A tyrosine in a loop of small ribosomal subunit protein bS6, from Chloroflexota, marked the site addressed by this nanobody. Beside it lay a sheet bearing leucines, a tryptophan and several charged side chains. All structures and outcomes here were computed, and none was checked by experiment.

Target sequence: MKQYELVIVISPEVDQENSDKIINNLSTLVNSNEGTIEDWDRWGMRKLAYPINKFREGNYASSLINIDPAKVTTIEGNIRSNEDILRHLLTTKD

Starting nanobody: QVKLQESGGGLVQPGGSLRLSCASSVPISRFLDMGWYRQAPGKQRELVAGISYEGDAFYADSVKGRFTISRDDAKNTVFLQMNSLTTEDTAVYYCNAILARRGSEYDYWGQGTQVTVSS

The two are predicted to dock like this:
């Protein structure tokens, strides 16, 4: 088990209800891979360094995850398959 | 304090090459993404290239095939290799990074490095 901070950037075209579904689905995925995840912290609309699909900004949210490092590729694979998640960052917490 | 420092600019003849570096005071693995911008006198700042946390690259049409962005996490540095330079590439080049951090200070810029393409 290792602790990570996960940051995601959700497309600005996604409304609040669908944004909540994205976040809840990720939490469920972490739990189903025998991990734990803290409540999500929403940071609001922020810039990107360069545009993604013409979007220059998106809705940032973060959480702390405890999970086996061997399961990280499954979490990141799910994130990559979601068109509504423009960018993500997963960093170890020391 | 996050600090970005560009280097590698200078005077070069048309057709020549330069390699710009953007050194970071913190690990570049903390940035969501990074980019190179440029601003010529009297013009608006424009995106040149970008690179994501996962290493995916983006290029403006005007530089595709001539410029290559890369990252070296061990050196905390992002590079811009610029080949086949023309006078249209003359500008101050700026490094930009978006720190994946809660709070108001997340958008960082270097001081810039001058690139001059002239015979």
């Amino acid at each position: 088990m290792k602790q990570y901070e996960l940051v995601i950037v959700i497309s600005p075209e996604v409304d609040q209800e669908n944004s909540d579904k994205i976040i809840n689905n990720l939490s469920t995925l972490v739990n189903s891979n025998e991990g734990t995840i803290e409540d999500w912290d929403r940071w609001g609309m922020r810039k990107l360094a360069y545009p993604i699909n013409k979007f220059r900004e998106g809705n940032y949210a973060s959480s702390l995850i405890n999970i086996d490092p061997a399961k990280v590729t499954t979490i990141e694979g799910n994130i990559r398959s979601n068109e509504d998640i423009l960018r993500h960052l997963l960093t170890t917490k020391d | 304090q996050v600090k970005l420092q560009e280097s590698g600019g200078g005077l070069v003849q048309p057709g020549g090459s330069l390699r710009l570096s953007c050194a970071s005071s913190v690990p570049i693995s903390r940035f969501l993404d990074m980019g190179w911008y440029r601003q010529a006198p009297g013009k608006q700042r424009e995106l040149v290239a970008g690179i994501s946390y996962e290493g995916d690259a983006f290029y403006a049409d005007s530089v595709k095939g001539r410029f290559t962005i890369s990252r070296d996490d061990a050196k905390n540095t992002v590079f811009l290799q610029m080949n086949s330079l023309t006078t249209e590439d003359t500008a101050v080049y700026y490094c930009n990074a978006i720190l994946a951090r809660r709070g108001s200070e997340y958008d960082y810029w270097g001081q810039g490095t001058q690139v001059t393409v002239s015979s």

Residues are numbered sequentially along each chain, without an antibody numbering scheme. Every mutation was made in the nanobody, on the best design so far, called the baseline.

## Round 1: Ala100Asp

Ala100, in CDR3, rested against the target's Leu89. With aspartate there, the design ranked far worse, and no reliable binding arrangement emerged. A charge pressed against a hydrophobic side chain probably lost its water without gaining a partner.

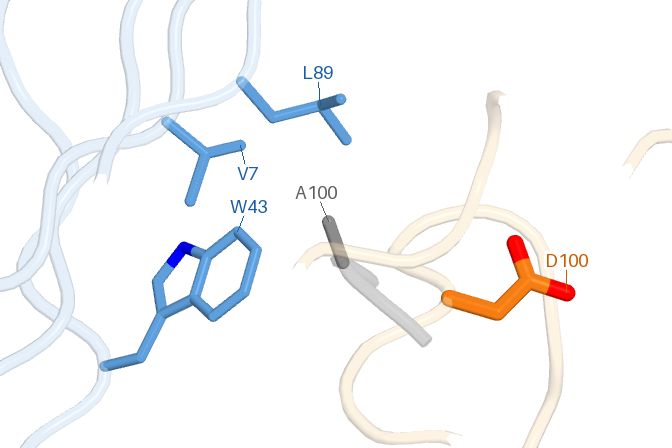
Ala100Asp laid onto the earlier pose, with the old side chain gray, the new one orange and target Val7, Trp43 and Leu89 blue. Each close-up shows one of several predicted models, with close polar atoms joined by dashes; a bond that most other predictions lack is treated as absent in the text.

## Round 2: Ser52Asp/Phe58Leu

Both CDR2 residues met the target's Tyr50, Ser52 through a backbone hydrogen bond and Phe58 through packing. Predicted affinity was about the same, and the baseline stood. Asp52 traded the hydrogen bond for a salt bridge to target Arg87, while Leu58 still lay against the tyrosine. Gains and losses may have cancelled.

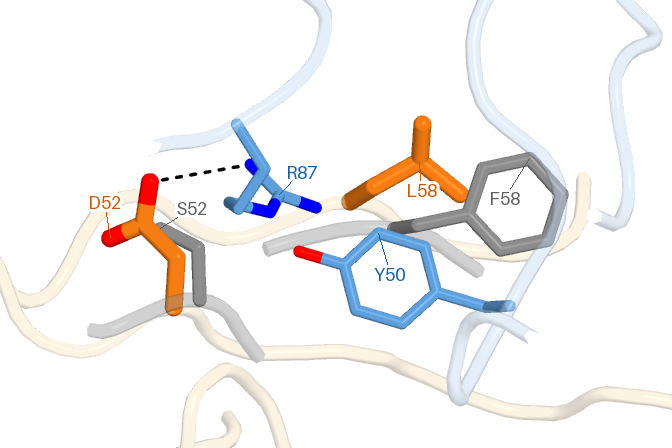
Ser52Asp/Phe58Leu with target Tyr50 and Arg87.

## Round 3: Asp56His

Asp56, in CDR2, only grazed the target's Tyr50. Histidine left the ranking essentially unchanged and was not kept. It made a backbone hydrogen bond to that tyrosine, which apparently added little.

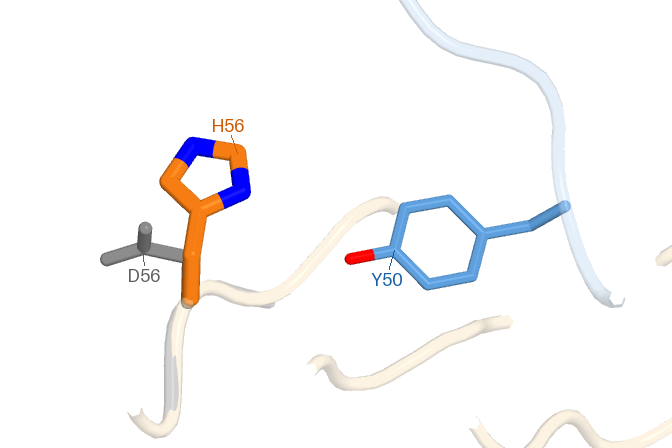
Asp56His beside target Tyr50.

## Round 4: Arg101Thr/Asp107Val

In CDR3, the backbone of Arg101 hydrogen-bonded to target Arg46, and Asp107 formed a salt bridge with target Lys47. The pair was predicted to stabilize the complex and entered the baseline.

Thr101 kept the backbone bond, and Val107 stayed against the lysine without the salt bridge. New hydrogen bonds joined nanobody Asn96, Arg102 and Tyr106 to target Ala49, Arg46 and Lys47, respectively. The loop may have settled more closely along the target, although neither mutation could be credited alone.

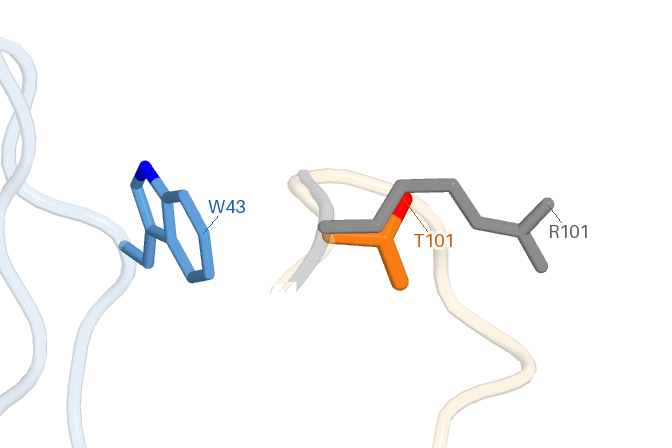
Arg101Thr near target Trp43.

## Round 5: Ser29Tyr/Thr101Ile

Ser29, in CDR1, brushed target Leu89 and Thr91, while Thr101 held its backbone bond to target Arg46. Predicted affinity was lower, so both mutations were dropped. Tyr29 remained peripheral, and Ile101 lost the bond, only skimming target Glu5 and Trp43. That loss was a plausible cause, though the tyrosine could have contributed.

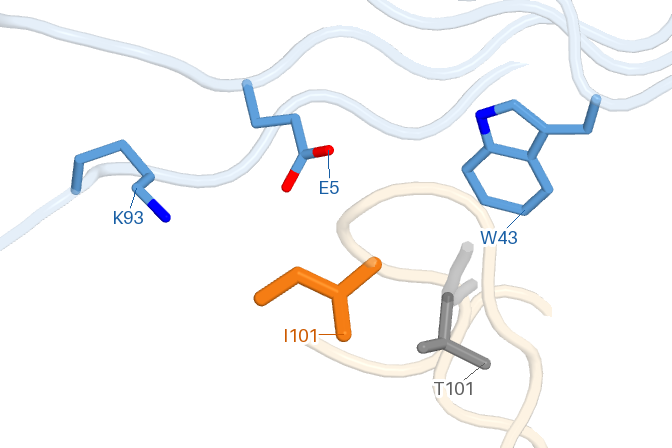
Thr101Ile with target Glu5, Trp43 and Lys93.

## Round 6: Leu32Val/Gly103Asp

Leu32, in CDR1, nestled among target Val9, Tyr60, Arg87 and His88, and the backbone of Gly103 bonded to target Arg46. The variant ranked level with the baseline and was set aside. Val32 made only glancing contact with target Leu89, as did Asp103 with Arg46. New packing by nanobody Tyr53 and Glu54 may have compensated.

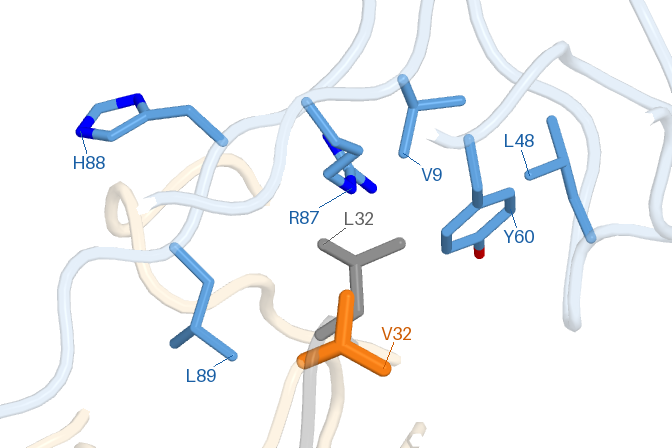
Leu32Val with target Val9, Tyr60, Arg87, His88 and Leu89.

## Round 7: Ser29Thr

Ser29 sat at the fringe of the interface, near target Leu89 and Thr91. Threonine made no appreciable difference to predicted affinity and was not adopted. Its contacts were equally faint, so the added methyl group seemed to have nothing to fill.

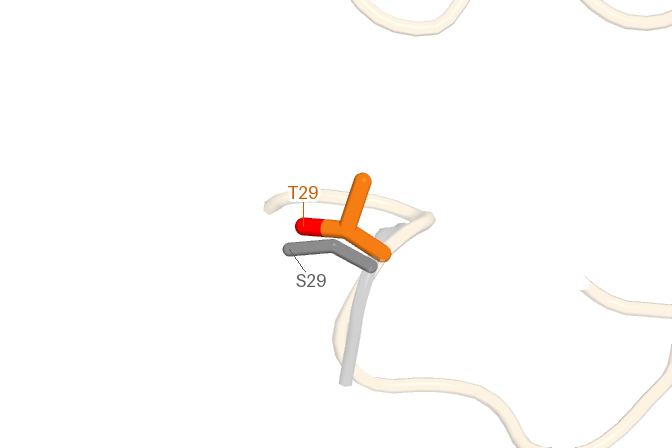
Ser29Thr, with no target residue close enough to be drawn.

## Round 8: Leu32Gln

Glutamine replaced the leucine lying among target Val9, Tyr60, Arg87 and His88. The ranking held steady, and the leucine stayed. Gln32 leaned on target Leu89 instead, while nanobody Glu54 gained a hydrogen bond to the backbone of target His88. Together with the valine result, this suggested that neighbors could make up for the leucine's packing.

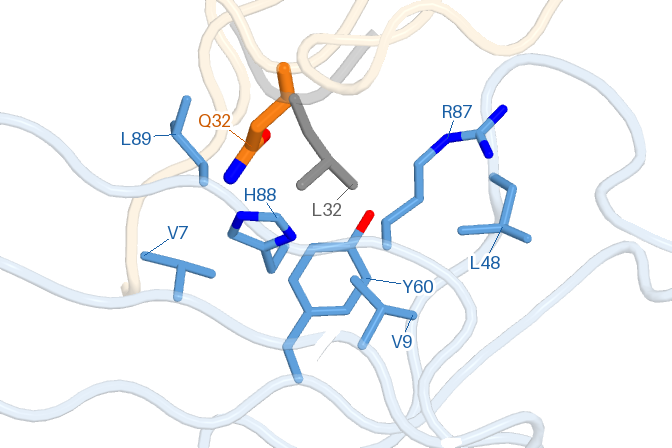
Leu32Gln with target Val9, Tyr60, Arg87, His88 and Leu89.

## Round 9: Asp33Arg

Asp33, in CDR1, formed a salt bridge with target Arg87, hydrogen-bonded to the backbone of Ala49 and lay against Tyr50. The arginine variant ranked far worse, and the complex could no longer be modelled with confidence. Reversing the charge presumably turned attraction to Arg87 into repulsion, while crowding the target's loop.

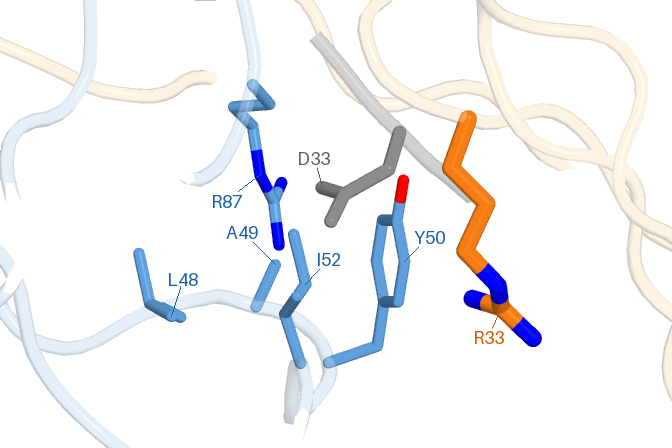
Asp33Arg with target Ala49, Tyr50 and Arg87.

## Round 10: Ile98Glu

Ile98, in CDR3, made nonpolar contact with target Lys47, Leu48, Ala49 and Tyr60. With glutamate, predicted affinity was higher, and the mutation was carried forward.

Glu98 hydrogen-bonded to target Tyr60 and the backbone of Ala49, and the backbone of nanobody Gly35 gained a bond to target Tyr50. Unlike isoleucine, a carboxylate can accept hydrogen bonds from a tyrosine hydroxyl and a backbone amide. Having such partners nearby probably explained why a charge could replace a hydrophobic side chain here.

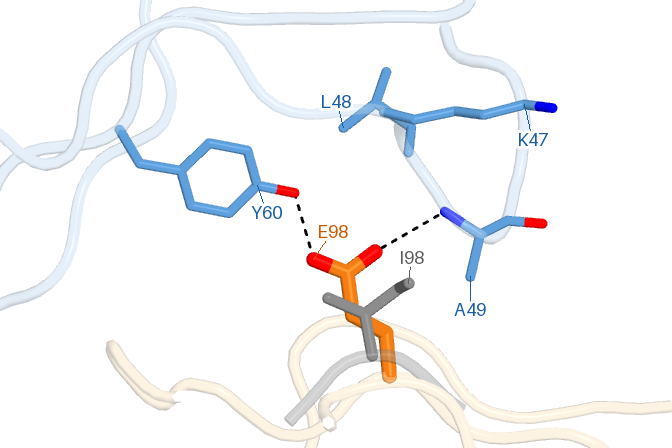
Ile98Glu with target Lys47, Leu48, Ala49 and Tyr60.

## Round 11: Phe58Val

Phe58 lay against the target's Tyr50. Valine was predicted to destabilize the complex and was discarded. It still reached the tyrosine, but nanobody Gly35, Tyr37 and Asn96 lost contacts with that residue. Valine may have been too short to support this cluster, whereas the longer leucine had been tolerated alongside Ser52Asp.

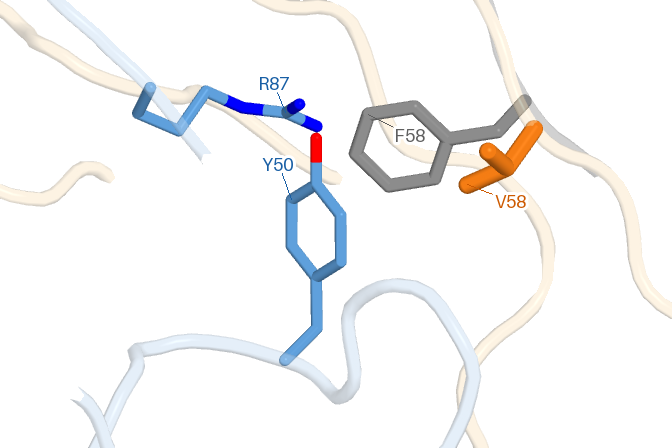
Phe58Val with target Tyr50 and Arg87.

## Round 12: Tyr53Asp/Tyr106His

Tyr53, in CDR2, covered target His88 and Leu89 and hydrogen-bonded to Glu76 and the backbone of Leu90. Tyr106, in CDR3, lay along target Arg46 and bonded to the backbone of Lys47. Predicted affinity was far lower, and the baseline remained.

His106 preserved its predecessor's contacts, but Asp53 retained only Leu89. This pointed to position 53, where a short acid could not span the same surface and might repel target Glu76, although the mutations were not tested separately.

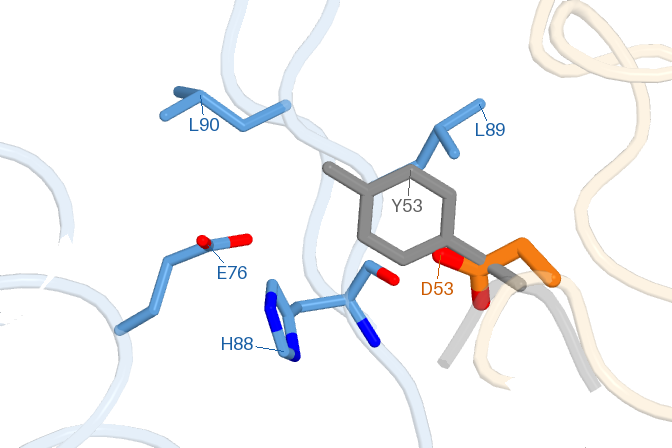
Tyr53Asp with target Glu76, His88, Leu89 and Leu90.

## Round 13: Ser29Thr

This mutation recurred on the newer baseline, where Ser29 still just reached target Leu89 and Thr91. The design ranked about the same, and serine was retained. Thr29 remained marginal, and a new contact between nanobody Leu32 and target His88 brought no evident benefit.

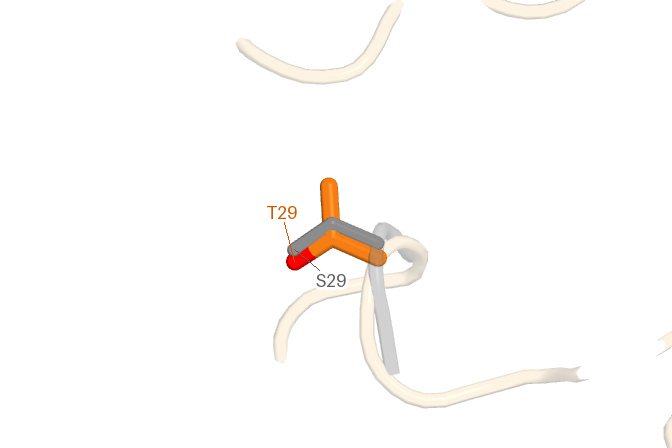
Ser29Thr on the newer baseline, with no target residue near enough to show.

## Round 14: Arg30Ile

Arg30, in CDR1, made only fleeting contact with target Leu89. Isoleucine ranked far worse and yielded no trustworthy model of the complex. The contacts did not explain this, though the arginine may have helped shape its own loop.

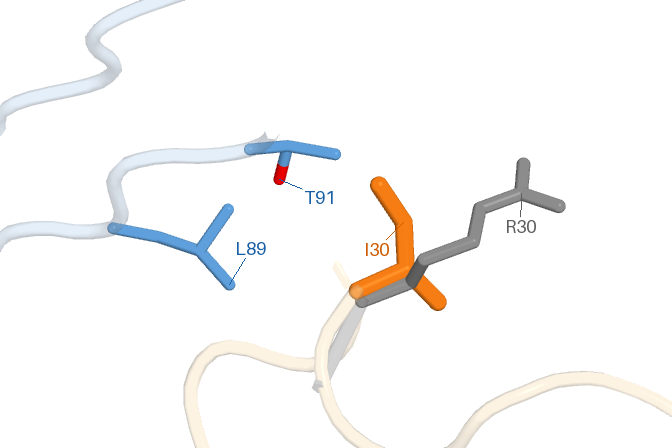
Arg30Ile laid onto the earlier pose, near target Leu89 and Thr91.

## Round 15: Phe58Leu/Tyr106Leu

Phe58 contacted target Tyr50, while Tyr106 rested on target Arg46 and bonded to the backbone of Lys47. The pair was predicted to destabilize the complex greatly and was rejected.

Leu58 kept its contact. Leu106 settled against target Trp43, Arg46 and Tyr60 but lacked the hydrogen bond, which histidine had preserved. Since Leu58 had been tolerated earlier, position 106 was the likelier cause, though the baseline and accompanying mutation differed.

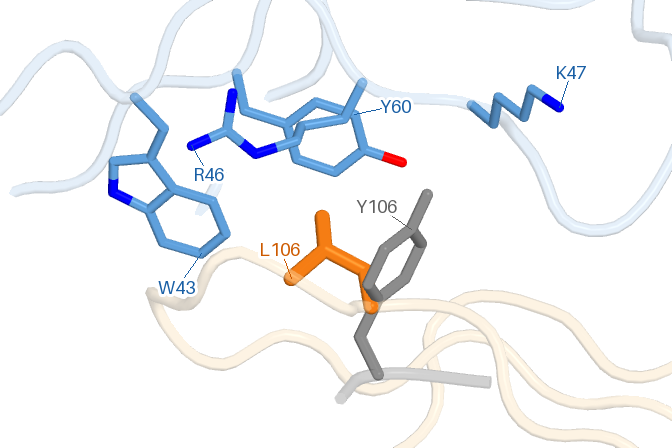
Tyr106Leu with target Trp43, Arg46, Lys47 and Tyr60.

## Round 16: Gly35Gln/Gly50Tyr

Both glycines faced the target's Tyr50, Gly35 bonding through its backbone and Gly50 scarcely reaching it. Predicted affinity fell sharply, and the glycines were kept.

The nanobody's new tyrosine contacted target Tyr50 and hydrogen-bonded to Arg87. However, Gln35 lost the backbone bond, and nanobody Asp33 and Tyr37 lost contacts with the target's loop. The added side chains probably occupied room that this loop needed.

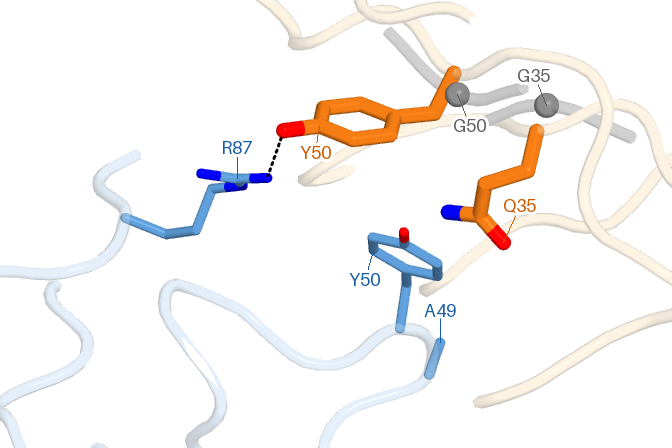
Gly50Tyr/Gly35Gln with target Ala49, Tyr50 and Arg87.

## Round 17: Thr101Gly/Arg102Gly

Both residues made backbone bonds to target Arg46, and Arg102 also lay on target Trp43 and formed a salt bridge with Asp41. The double glycine variant ranked worse and was not kept. The pose shifted, leaving Gly101 loosely near target Glu5, Val7 and Trp43, and the Gly102 backbone bonded to Glu5. Consecutive glycines may have made the loop too flexible while removing its packing.

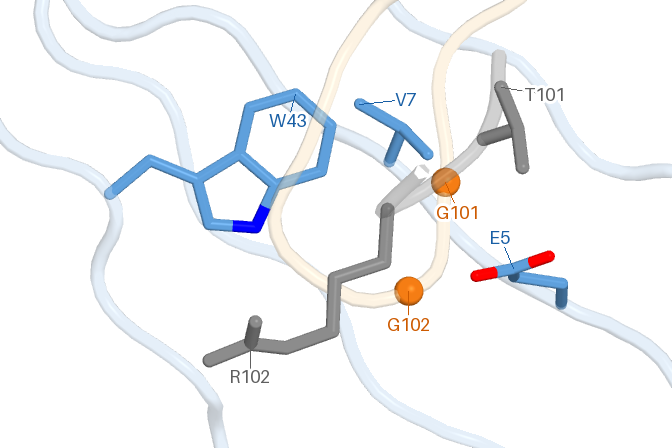
Arg102Gly/Thr101Gly with target Glu5, Val7 and Trp43, the old binder laid onto the new pose.

## Round 18: Ser104Glu/Glu105Leu

Neither CDR3 residue had a lasting contact with the target. The variant had higher predicted affinity and became the baseline.

The pose shifted, and Leu105 lodged against target Trp43, Arg46 and Tyr60, while Glu104 only brushed Trp43. Nanobody Glu54 also gained contacts with target Arg87 and His88. Leucine suited the aromatic rings and probably helped, though its effect was not isolated. Leu106 had reached the same patch in round 15, but at the cost of a hydrogen bond, whereas position 105 had no contact to give up.

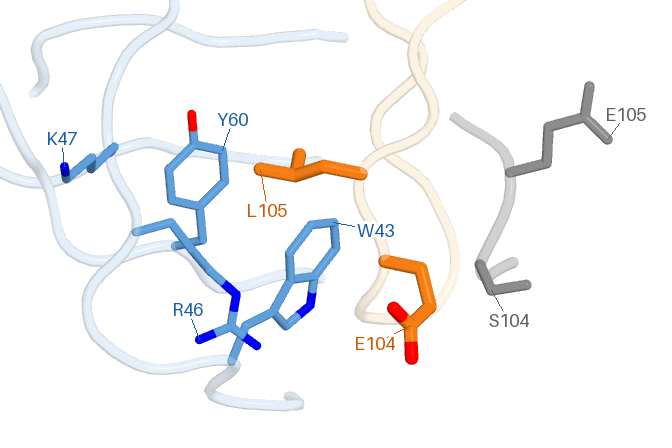
Glu105Leu/Ser104Glu with target Trp43, Arg46, Lys47 and Tyr60, the old binder laid onto the new pose.

## Round 19: Arg102Gly/Val107Glu

Arg102 now bonded through its backbone to target Glu5, with its charge close to the like charge of target Lys93. Val107 no longer had a steady partner. Predicted affinity scarcely moved, and the baseline was retained. Gly102 kept the backbone bond and Glu107 stayed free of the target, suggesting that neither side chain mattered much in this pose.

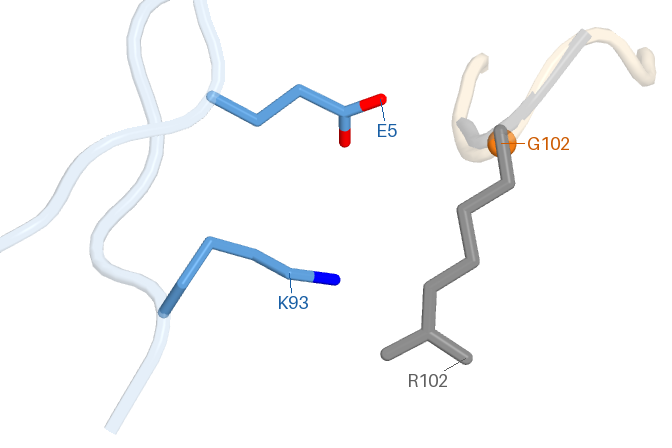
Arg102Gly with target Glu5 and Lys93.

## The final design

The best design came from round 18 and carried Ile98Glu, Arg101Thr, Ser104Glu, Glu105Leu and Asp107Val. It ranked far better than the start, with a confidently predicted interface.

Final nanobody: QVKLQESGGGLVQPGGSLRLSCASSVPISRFLDMGWYRQAPGKQRELVAGISYEGDAFYADSVKGRFTISRDDAKNTVFLQMNSLTTEDTAVYYCNAELATRGELYVYWGQGTQVTVSS

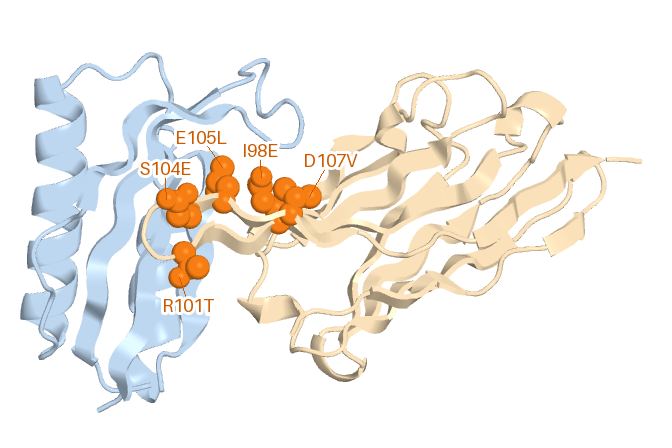
The final complex, with the target pale blue, the binder pale orange and side chains that differ from the start as orange spheres.

## What the target wanted

The predictions favored room and packing around the target's Tyr50, with glycines at nanobody positions 35 and 50 and phenylalanine at 58. They favored acids facing the target's Arg87 and Arg80, above all Asp33, joined in the final model by Glu54 and Asp56. Nanobody Tyr53 supplied a long aromatic side chain that covered target His88 to Leu90 and hydrogen-bonded to Glu76.

In CDR3, the favored combination had alanine at 100, threonine at 101 bonding to target Glu5, and leucine at 105 against target Trp43, Arg46 and Tyr60. Glu98 helped when introduced and Tyr106 appeared worth preserving, although neither was among the final pose's main contacts.

The changes to avoid were a positive charge at 33, aspartate at 100, valine at 58 and isoleucine in place of Arg30. Paired mutations also argued against added bulk at 35 and 50, a short acid at 53, leucine at 106, and isoleucine or glycine at 101. Modest changes at 29, 32 and 56 made little predicted difference.